Designing an antibody Fv against a SprT-like domain

The site on this SprT-like domain-containing protein from Salinivibrio poses a mixed chemical problem. Greasy helical side chains lie beside charges of both signs and exposed backbone, so a binder must cover nonpolar surface without stranding polar groups. Every structure and outcome here is computed, with no assay behind it.

Target sequence: MSSASDAFAFDKTAWSPDALQQAANTRVYQCIDAANRQLGTQLHYPAIGFTLRGQSAGTAHPTQWRVRFNPILLQQAPETFFDEVIPHEVCHLVTFALYGRVKPHGPEWRSLMTQVFNAPANTTHQLDISAVQGKTFAYQCECGPVALSIRRHNKIQRGQATYRCNRCKQPLVRNLDALE

Starting binder: VH: DVQLQESGPSLVKPSQTLSLTCSVTGDSSVLLLWSWIRKFPGNRLEYMGYVADDGSAYYNPSLKSRISITRDTSKNQYYLDLNSVTTEDTATYYCANGLFGYWGQGTLVTVSA VL: DIVLTQSPATLSVTPGNSVSLSCRASQSVSTKLHWYQQKSHESPRLLIKFASQRVSGIPSRFSGSGSGTDFTLSINSVETEDFGMYFCQQNFDEVRTFGGGTKLEIK

The two are predicted to dock like this:
Amino acid sequence: MSSASDAFAFDKTAWSPDALQQAANTRVYQCIDAANRQLGTQLHYPAIGFTLRGQSAGTAHPTQWRVRFNPILLQQAPETFFDEVIPHEVCHLVTFALYGRVKPHGPEWRSLMTQVFNAPANTTHQLDISAVQGKTFAYQCECGPVALSIRRHNKIQRGQATYRCNRCKQPLVRNLDALE
Amino acid sequence: DVQLQESGPSLVKPSQTLSLTCSVTGDSSVLLLWSWIRKFPGNRLEYMGYVADDGSAYYNPSLKSRISITRDTSKNQYYLDLNSVTTEDTATYYCANGLFGYWGQGTLVTVSA
Amino acid sequence: DIVLTQSPATLSVTPGNSVSLSCRASQSVSTKLHWYQQKSHESPRLLIKFASQRVSGIPSRFSGSGSGTDFTLSINSVETEDFGMYFCQQNFDEVRTFGGGTKLEIK
Repeated sequence: MSSASDAFAFDKTAWSPDALQQAANTRVYQCIDAANRQLGTQLHYPAIGFTLRGQSAGTAHPTQWRVRFNPILLQQAPETFFDEVIPHEVCHLVTFALYGRVKPHGPEWRSLMTQVFNAPANTTHQLDISAVQGKTFAYQCECGPVALSIRRHNKIQRGQATYRCNRCKQPLVRNLDALE
Repeated sequence: DVQLQESGPSLVKPSQTLSLTCSVTGDSSVLLLWSWIRKFPGNRLEYMGYVADDGSAYYNPSLKSRISITRDTSKNQYYLDLNSVTTEDTATYYCANGLFGYWGQGTLVTVSA
Repeated sequence: DIVLTQSPATLSVTPGNSVSLSCRASQSVSTKLHWYQQKSHESPRLLIKFASQRVSGIPSRFSGSGSGTDFTLSINSVETEDFGMYFCQQNFDEVRTFGGGTKLEIK
């Protein structure tokens, strides 16, 4: 039987965000269906959101019966999402439903990951997070180069902040000569 | 179908170690937590602990210093060791698995001088 | 530890009549409450999981209800094969506990 990743052609043409999110919904439902089938449970499909940002690929909210995914990371690494991230988060819901308040990545969760979802029981996801770490912008002082986050850079551009080097106390200035 | 069967001594002297084996046969369907449960005279049940597929274990805090649960996947067996027993450890011992659905027949262990 | 208190300790019933068995938890266990039957010289048998979900193969005369702290096992039209011990068990946290049991016996 083909894996869920076979339903997503990873050819040279990128899938639209809407298509990937629809496919992610289906993958979540498949995980719940597999759990119900193998465990003899009657779990409902959870609420699914794509509003998660930052470095986390997904989160689970067992008491609200909800999962949330990072749409930027989904777009970057859809195969990893379908094989690992989605089962990982759904498994947290199933673990809570079966066993209540146990350690989130404990033996219950790990056994479900491997035996029900046929997915790696890793406690962290090894994803390239460069797109979500944020772009940095080159600044400098007499002490040398300094990289600033987009949030600090935008505040400087809007005239809302000035940042100083902690060592020499000089204002950080944009390094325009580093343009490429 | 999955079947579980306990084996080991029926009589153990105080201060010794109680050692039991659970043998698992049949379909290798989803079997998550390999558990030991005991029933005392007077019908009180106590969940003793489990070992998971990866060898990690959980022990009831009341037994934590005395209990060990281990497994041998090549033999489809898992084991209970309870150290330093007293007469209060006299009970019927069960192995169980499969989200509460599979139980062994139980084995009575008497701790007596 | 979450204490499960079962009542009554013993329930005498004439076959054909209906009974209700109570299990009360010292704190909420949501719906993670399960019911077992144990007849003489047999192993426990799971009847009801998650408060109200009858296990496949269990007769429809058995039903469960409740959530939080108060749970009930109901047996409509008790049959002679139903006599024995009944236990509730919670699976809400790491320290899993059982109730003290209710003995169902012939009147």

Binder residues are marked HC (heavy chain) or LC (light chain), and unmarked residues belong to the target. Numbering is sequential along each chain. Each mutant is made from, and compared with, the best design so far, called the parent sequence.

1. True or false: HC L99N + LC R96S changes predicted binding very little. False; it deteriorates greatly, and the parent sequence stays. In the parent, HC L99 in CDR-H3 rests against L98 and Y99, while LC R96 in CDR-L3 forms a salt bridge with E108. The mutant has no reliable pose. Asparagine offers little nonpolar surface and serine has neither arginine's reach nor its charge, so either swap could be responsible.

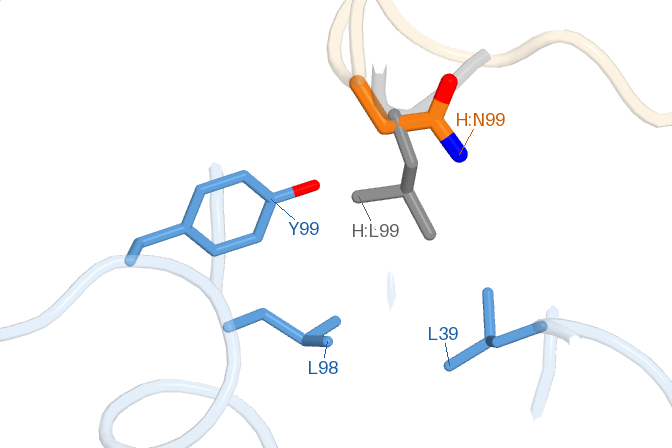
HC L99N laid onto the parent's pose near L39, L98 and Y99, with the old side chain gray, the new one orange and target residues blue. The close-ups each come from a single predicted structure, whose polar contacts are dashed; the discussion ignores those that don't recur across predictions.

2. Does HC L32P make the binder less effective in the prediction? Yes, far less, and it is dropped. HC L32 in CDR-H1 lies against S111, L112 and Q115 on a target helix, whereas the mutant finds no dependable placement. Proline probably both removes leucine's reach and constrains the loop backbone.

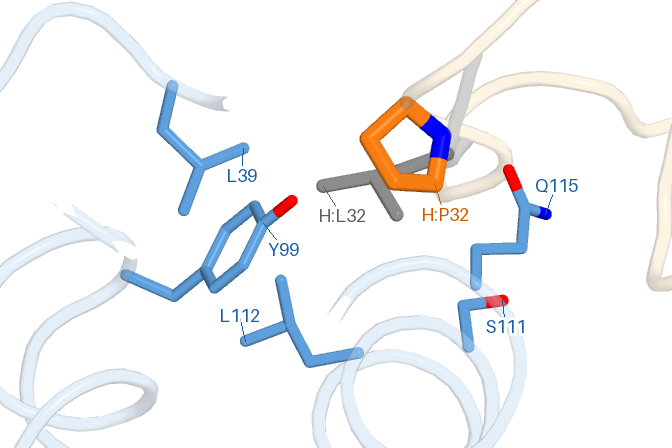
HC L32P with target L39, Y99, S111, L112 and Q115.

3. Should HC Y50F + LC F50W be considered a predicted downgrade? No, an upgrade, and it becomes the parent sequence. In CDR-H2, HC F50 gives up tyrosine's hydrogen bond to E108 but packs against both P107 and E108. In CDR-L2, LC W50 keeps the contact with L98, reaches T41 and hydrogen-bonds to the A97 backbone. HC D53 also settles against Q115. This comparison alone cannot say which swap helps.

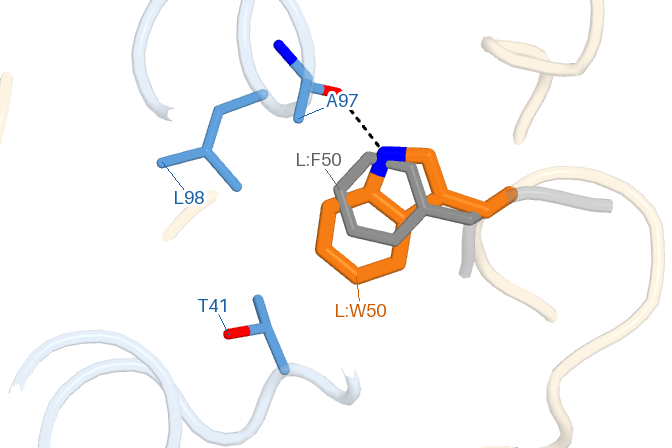
LC F50W with target T41, A97 and L98.

4. Does HC L99I + LC D93M retain less predicted affinity than the parent sequence? Yes, much less, so it is set aside. HC L99 leans on Y99 in this parent, but isoleucine leans on L98 instead. LC 93 in CDR-L3 only grazes the target with either side chain. Elsewhere, the salt bridge from LC E94 to K103 disappears, as does packing on E108 and G100. Isoleucine's earlier branch point may fit poorly, or the lost negative charge near R101 may matter.

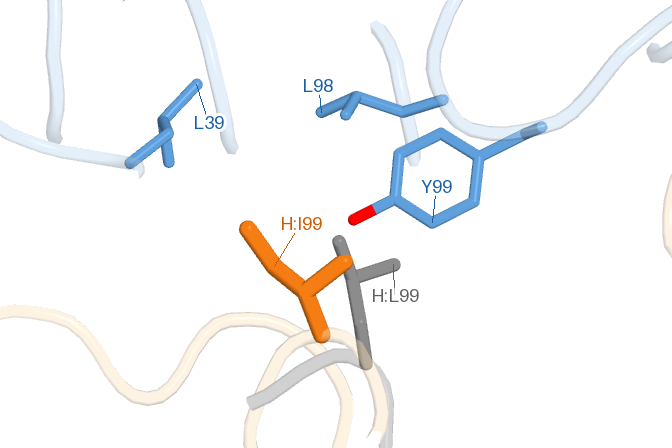
HC L99I with target L39, L98 and Y99.

5. True or false: HC D53P + LC E94R leaves modelled binding much as it is. False; it falls sharply, and neither swap is kept. HC D53 in CDR-H2 hydrogen-bonds to Q115, and LC E94 in CDR-L3 touches V102 while pairing with K103. The mutant's pose is unresolved. Arginine would bring positive charge to an already basic loop, and proline cannot replace aspartate's hydrogen bond.

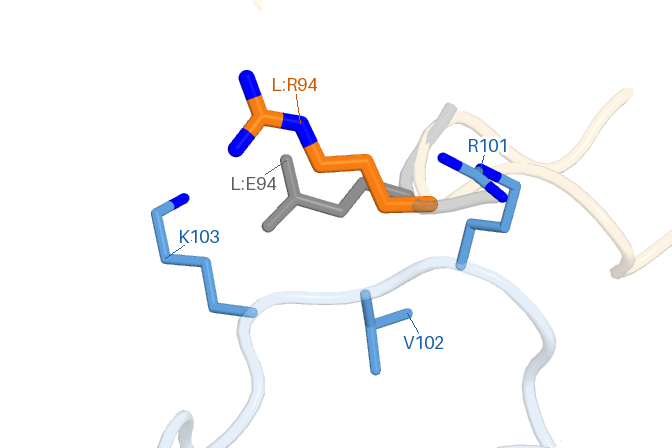
LC E94R laid onto the parent's pose near R101, V102 and K103.

6. Is HC S56K + LC E94Q expected to make the binder less effective? Yes, by a wide margin; the parent sequence stands. No trustworthy pose emerges. HC S56 in CDR-H2 normally hydrogen-bonds to R110, which would tend to repel lysine. Glutamine preserves the shape of LC E94 but cannot form its salt bridge with K103. Both swaps plausibly worsen the charge match.

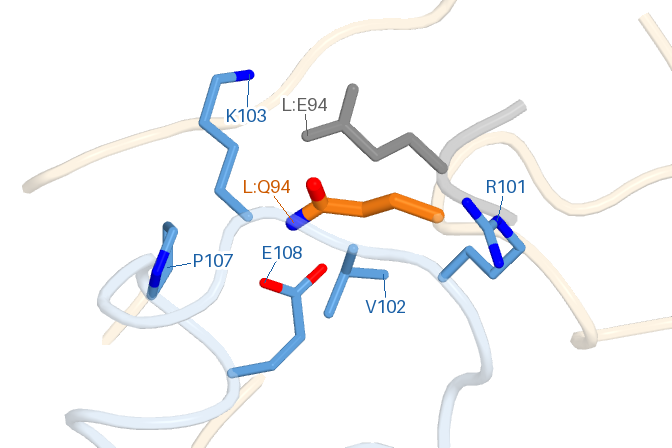
LC E94Q laid onto the parent's pose near R101, V102, K103, P107 and E108.

7. Is LC W50F a downgrade in the prediction? No, an upgrade, and it is carried forward. Phenylalanine still packs against T41 and L98 but loses the hydrogen bond to the A97 backbone, so the contacts do not explain the gain. Because this restores the original residue, HC Y50F is now the only difference from the start and earns credit for the net improvement.

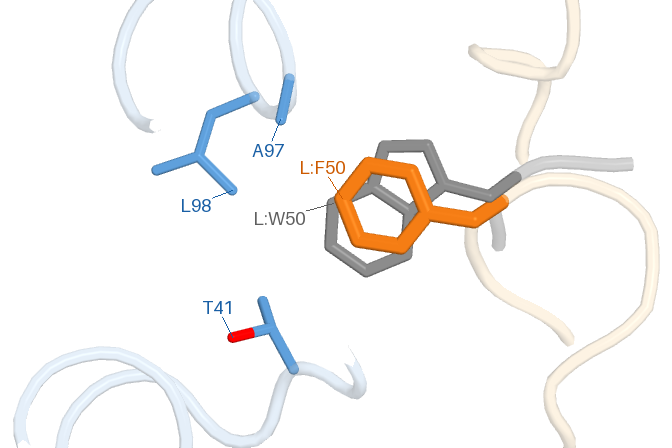
LC W50F with target T41, A97 and L98.

8. Does HC L32Y + LC Q53L retain less computed affinity? Yes, it retains less, and the parent sequence stays. HC Y32 keeps Q115, reaches L39 and makes a backbone hydrogen bond to S111, but no longer packs against L112. In CDR-L2, LC L53 only brushes Q42, on which glutamine rests. HC V30 also leaves Q38, while LC K49 gains a hydrogen bond to the L39 backbone. The new bonds seemingly fail to repay the lost packing.

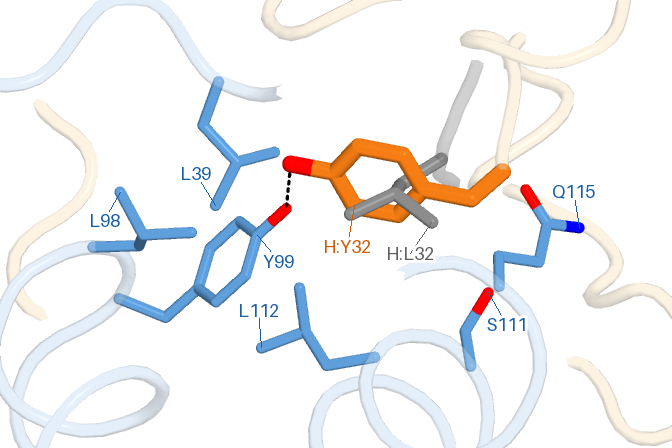
HC L32Y with target L39, L98, Y99, S111, L112 and Q115.

9. True or false: HC F50L + LC F92T changes predicted binding very little. True, and the parent sequence is retained. HC L50 keeps P107 but loses E108. In CDR-L3, LC T92 stops packing against R101 yet preserves the backbone-to-backbone hydrogen bond, which needs no particular side chain. Meanwhile HC L32 trades S111 for L39 and V116, one of several adjustments that may offset the smaller side chains.

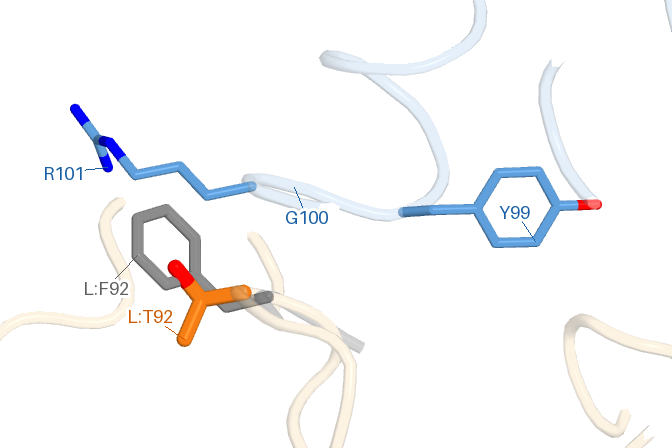
LC F92T with target Y99, G100 and R101.

10. Does HC L32K + HC D54P render the modelled binder less effective? Yes, much less, and it is discarded. HC K32 holds on to Q115 but leaves S111 and L112. In CDR-H2, HC P54 forfeits aspartate's salt bridge with R110. The pose moves, and HC L33 comes away from Y99 and E108. A charge on a greasy patch and a missing ion pair are both plausible causes.

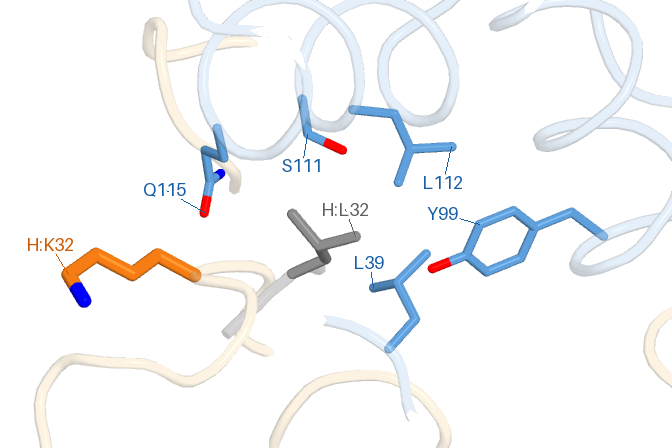
HC L32K with target L39, Y99, S111, L112 and Q115.

11. Should LC K32N + LC N91G count as a predicted downgrade? No, an upgrade, giving a new parent sequence. In CDR-L1, LC K32 lies against A97 and G100; its replacement hydrogen-bonds to the L98 backbone, a job previously done by LC N91 in CDR-L3. LC G91 makes only glancing contact. LC F92 now reaches F96, and LC R96 exchanges its E108 salt bridge for packing and a backbone hydrogen bond at Y99. HC D53 loses its hydrogen bond to Q115. The smaller pair may let the light chain fit this helix end more closely.

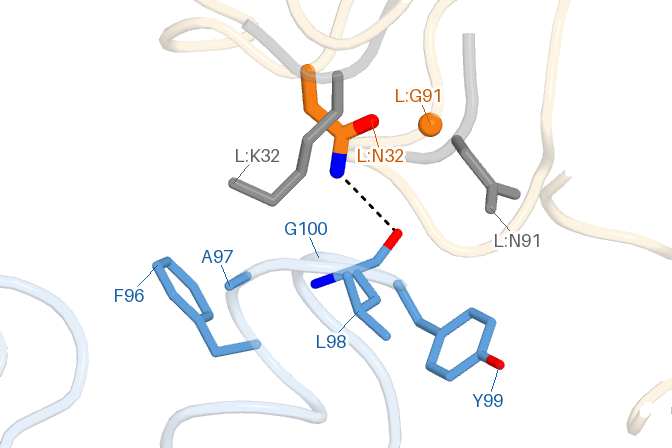
LC K32N + LC N91G with target F96, A97, L98, Y99 and G100.

12. Does HC L99M + LC R96V retain less affinity in the prediction? Yes, far less, so it is not kept. In the parent, both residues press against Y99, and HC L99 also covers L98. The mutant cannot be placed with confidence. Methionine is greasy but differently shaped, and valine cannot reproduce arginine's hydrogen bond to the Y99 backbone, so the blame cannot be divided.

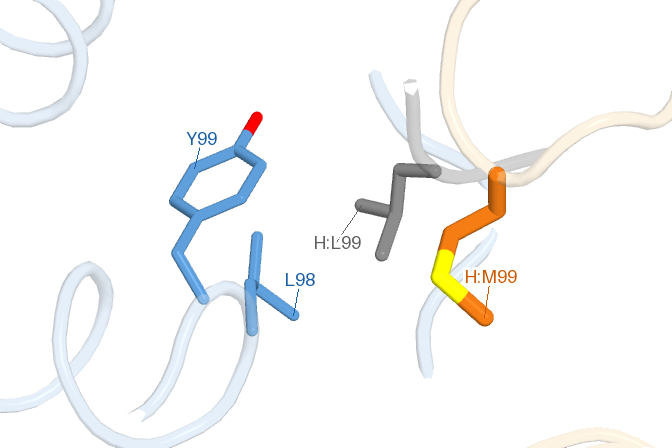
HC L99M laid onto the parent's pose near L98 and Y99.

13. True or false: HC S56K + HC F100I barely alters computed binding. False; it deteriorates badly, and the parent sequence stays. A hydrogen bond to R110 gives way to a close approach of like charges. The pose shifts, gaining packing on P107 and Y99 but losing both HC L99's and LC N32's hold on L98. Repulsion is a likely cause. HC 100 in CDR-H3 has no lasting target contact either way, though it could support the loop from within.

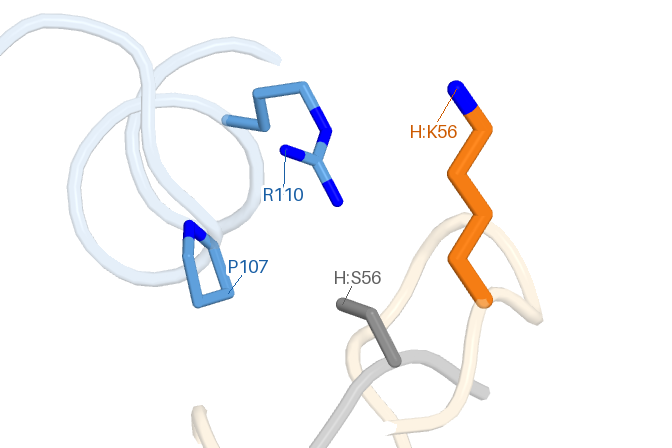
HC S56K with target P107 and R110.

14. Is HC L32H + LC E94V predicted to make the binder less effective? Yes, greatly, and it is dropped. In this parent, HC L32 nestles among L39, L112, Q115 and V116, and LC E94 pairs with K103. The mutant yields no convincing pose. A polar ring probably suits that mostly nonpolar patch poorly, while valine removes the ion pair.

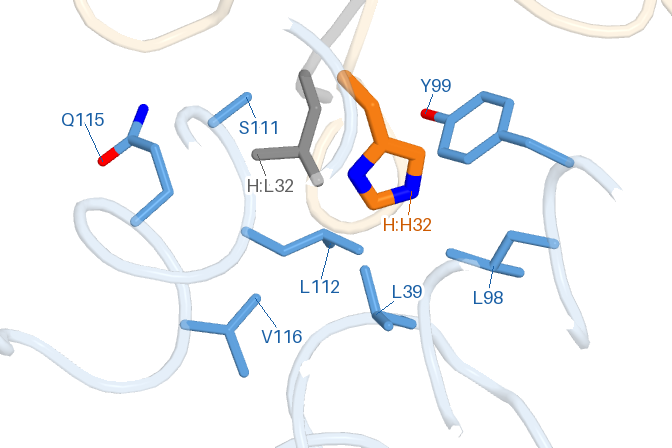
HC L32H with target L39, L98, Y99, S111, L112, Q115 and V116.

15. Should HC D54G + LC Q53P be considered a modelled downgrade? Yes, a large one; the parent sequence stands. The parent has a salt bridge from HC D54 to R110 and packing from LC Q53 on Q42, but the mutant's placement is uncertain. Glycine removes the charge, and both swaps could disturb their loops, one by loosening and the other by stiffening.

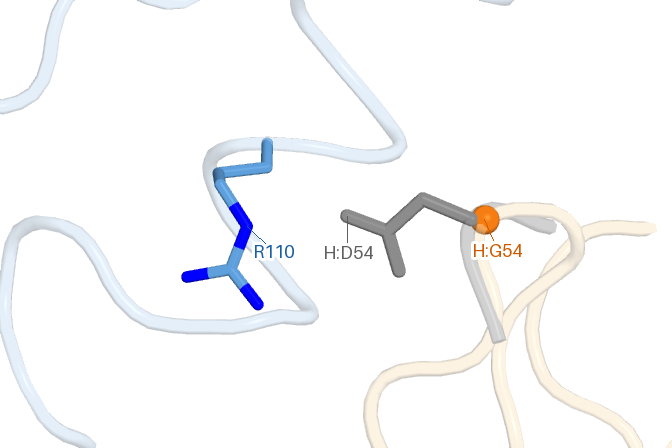
HC D54G laid onto the parent's pose near R110.

16. Does HC L33P + HC S56Y retain less predicted affinity? Yes, much less, and neither swap is kept. HC L33 in CDR-H1 packs against Y99 and E108, and HC S56 hydrogen-bonds to R110. No settled pose is found for the mutant. Proline may distort CDR-H1, and tyrosine may be too bulky for serine's place.

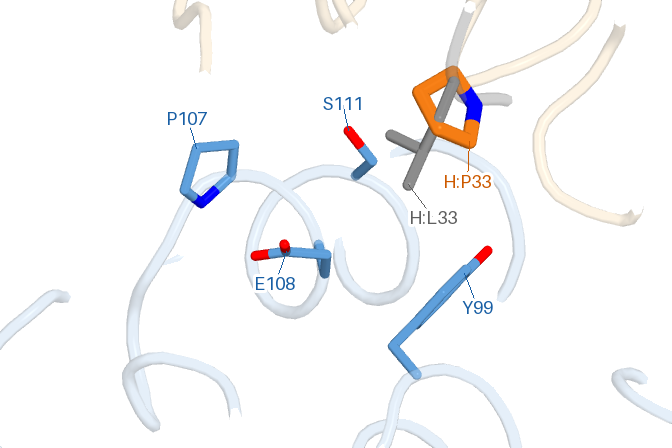
HC L33P laid onto the parent's pose near Y99, P107, E108 and S111.

17. True or false: HC D53E + LC F50L changes expected binding very little. True, so the parent sequence remains. Packing by HC 53 on Q115 and by LC 50 on L98 fades to light contact. However, framework residue LC K49 and LC Q53 gain hydrogen bonds to the backbone of L39 and Q42, respectively, which may compensate.

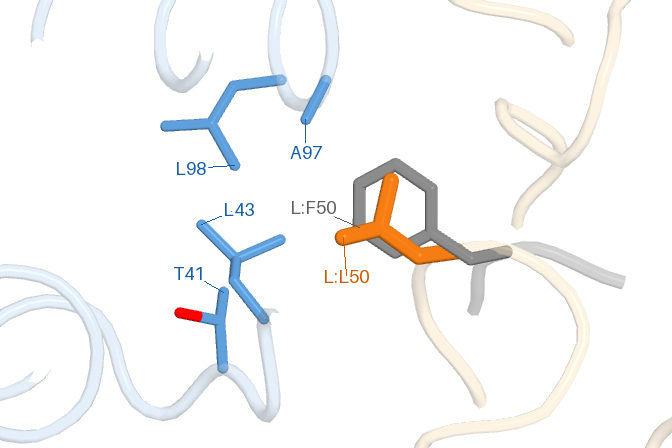
LC F50L with target T41, L43, A97 and L98.

The best design overall comes from mutant 11. It carries HC Y50F + LC K32N + LC N91G and is predicted to bind far better than the start.

Final binder: VH: DVQLQESGPSLVKPSQTLSLTCSVTGDSSVLLLWSWIRKFPGNRLEYMGFVADDGSAYYNPSLKSRISITRDTSKNQYYLDLNSVTTEDTATYYCANGLFGYWGQGTLVTVSA VL: DIVLTQSPATLSVTPGNSVSLSCRASQSVSTNLHWYQQKSHESPRLLIKFASQRVSGIPSRFSGSGSGTDFTLSINSVETEDFGMYFCQQGFDEVRTFGGGTKLEIK

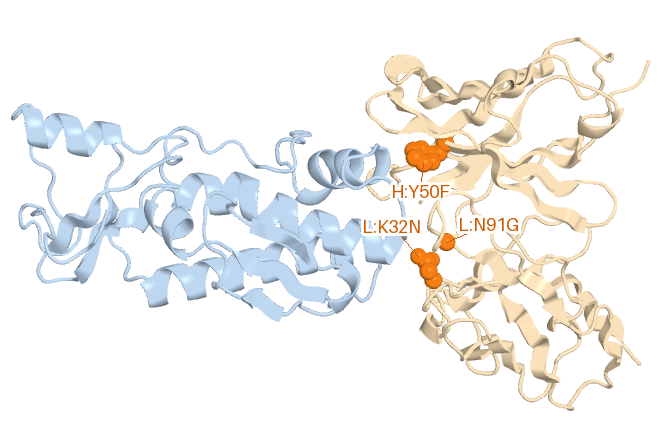
The whole final complex, with the target pale blue, the binder pale orange and side chains that differ from the start as orange spheres.

The predictions favor a nonpolar core: leucine at HC 32 against L39, L112 and V116, and leucines at HC 33 and HC 99 against Y99 and its surroundings. Phenylalanine is preferred to tyrosine at HC 50, beside P107, and to tryptophan at LC 50, beside L98. Around the target's L98 to R101 backbone, they favor asparagine at LC 32 together with glycine at LC 91, arginine at LC 96, and the main-chain hydrogen bond from LC 92.

At the basic edges, the favored design places HC D54 and the small, polar HC S56 by R110, LC D93 by R101, and LC E94 by K103. The predictions argue against positive charge facing these residues, removal of the acids, proline in the contacting loops, and replacement of the core leucines, even with similar side chains. Most swaps come in pairs, so these warnings are largely inferences; among them, only HC L32P is tested alone.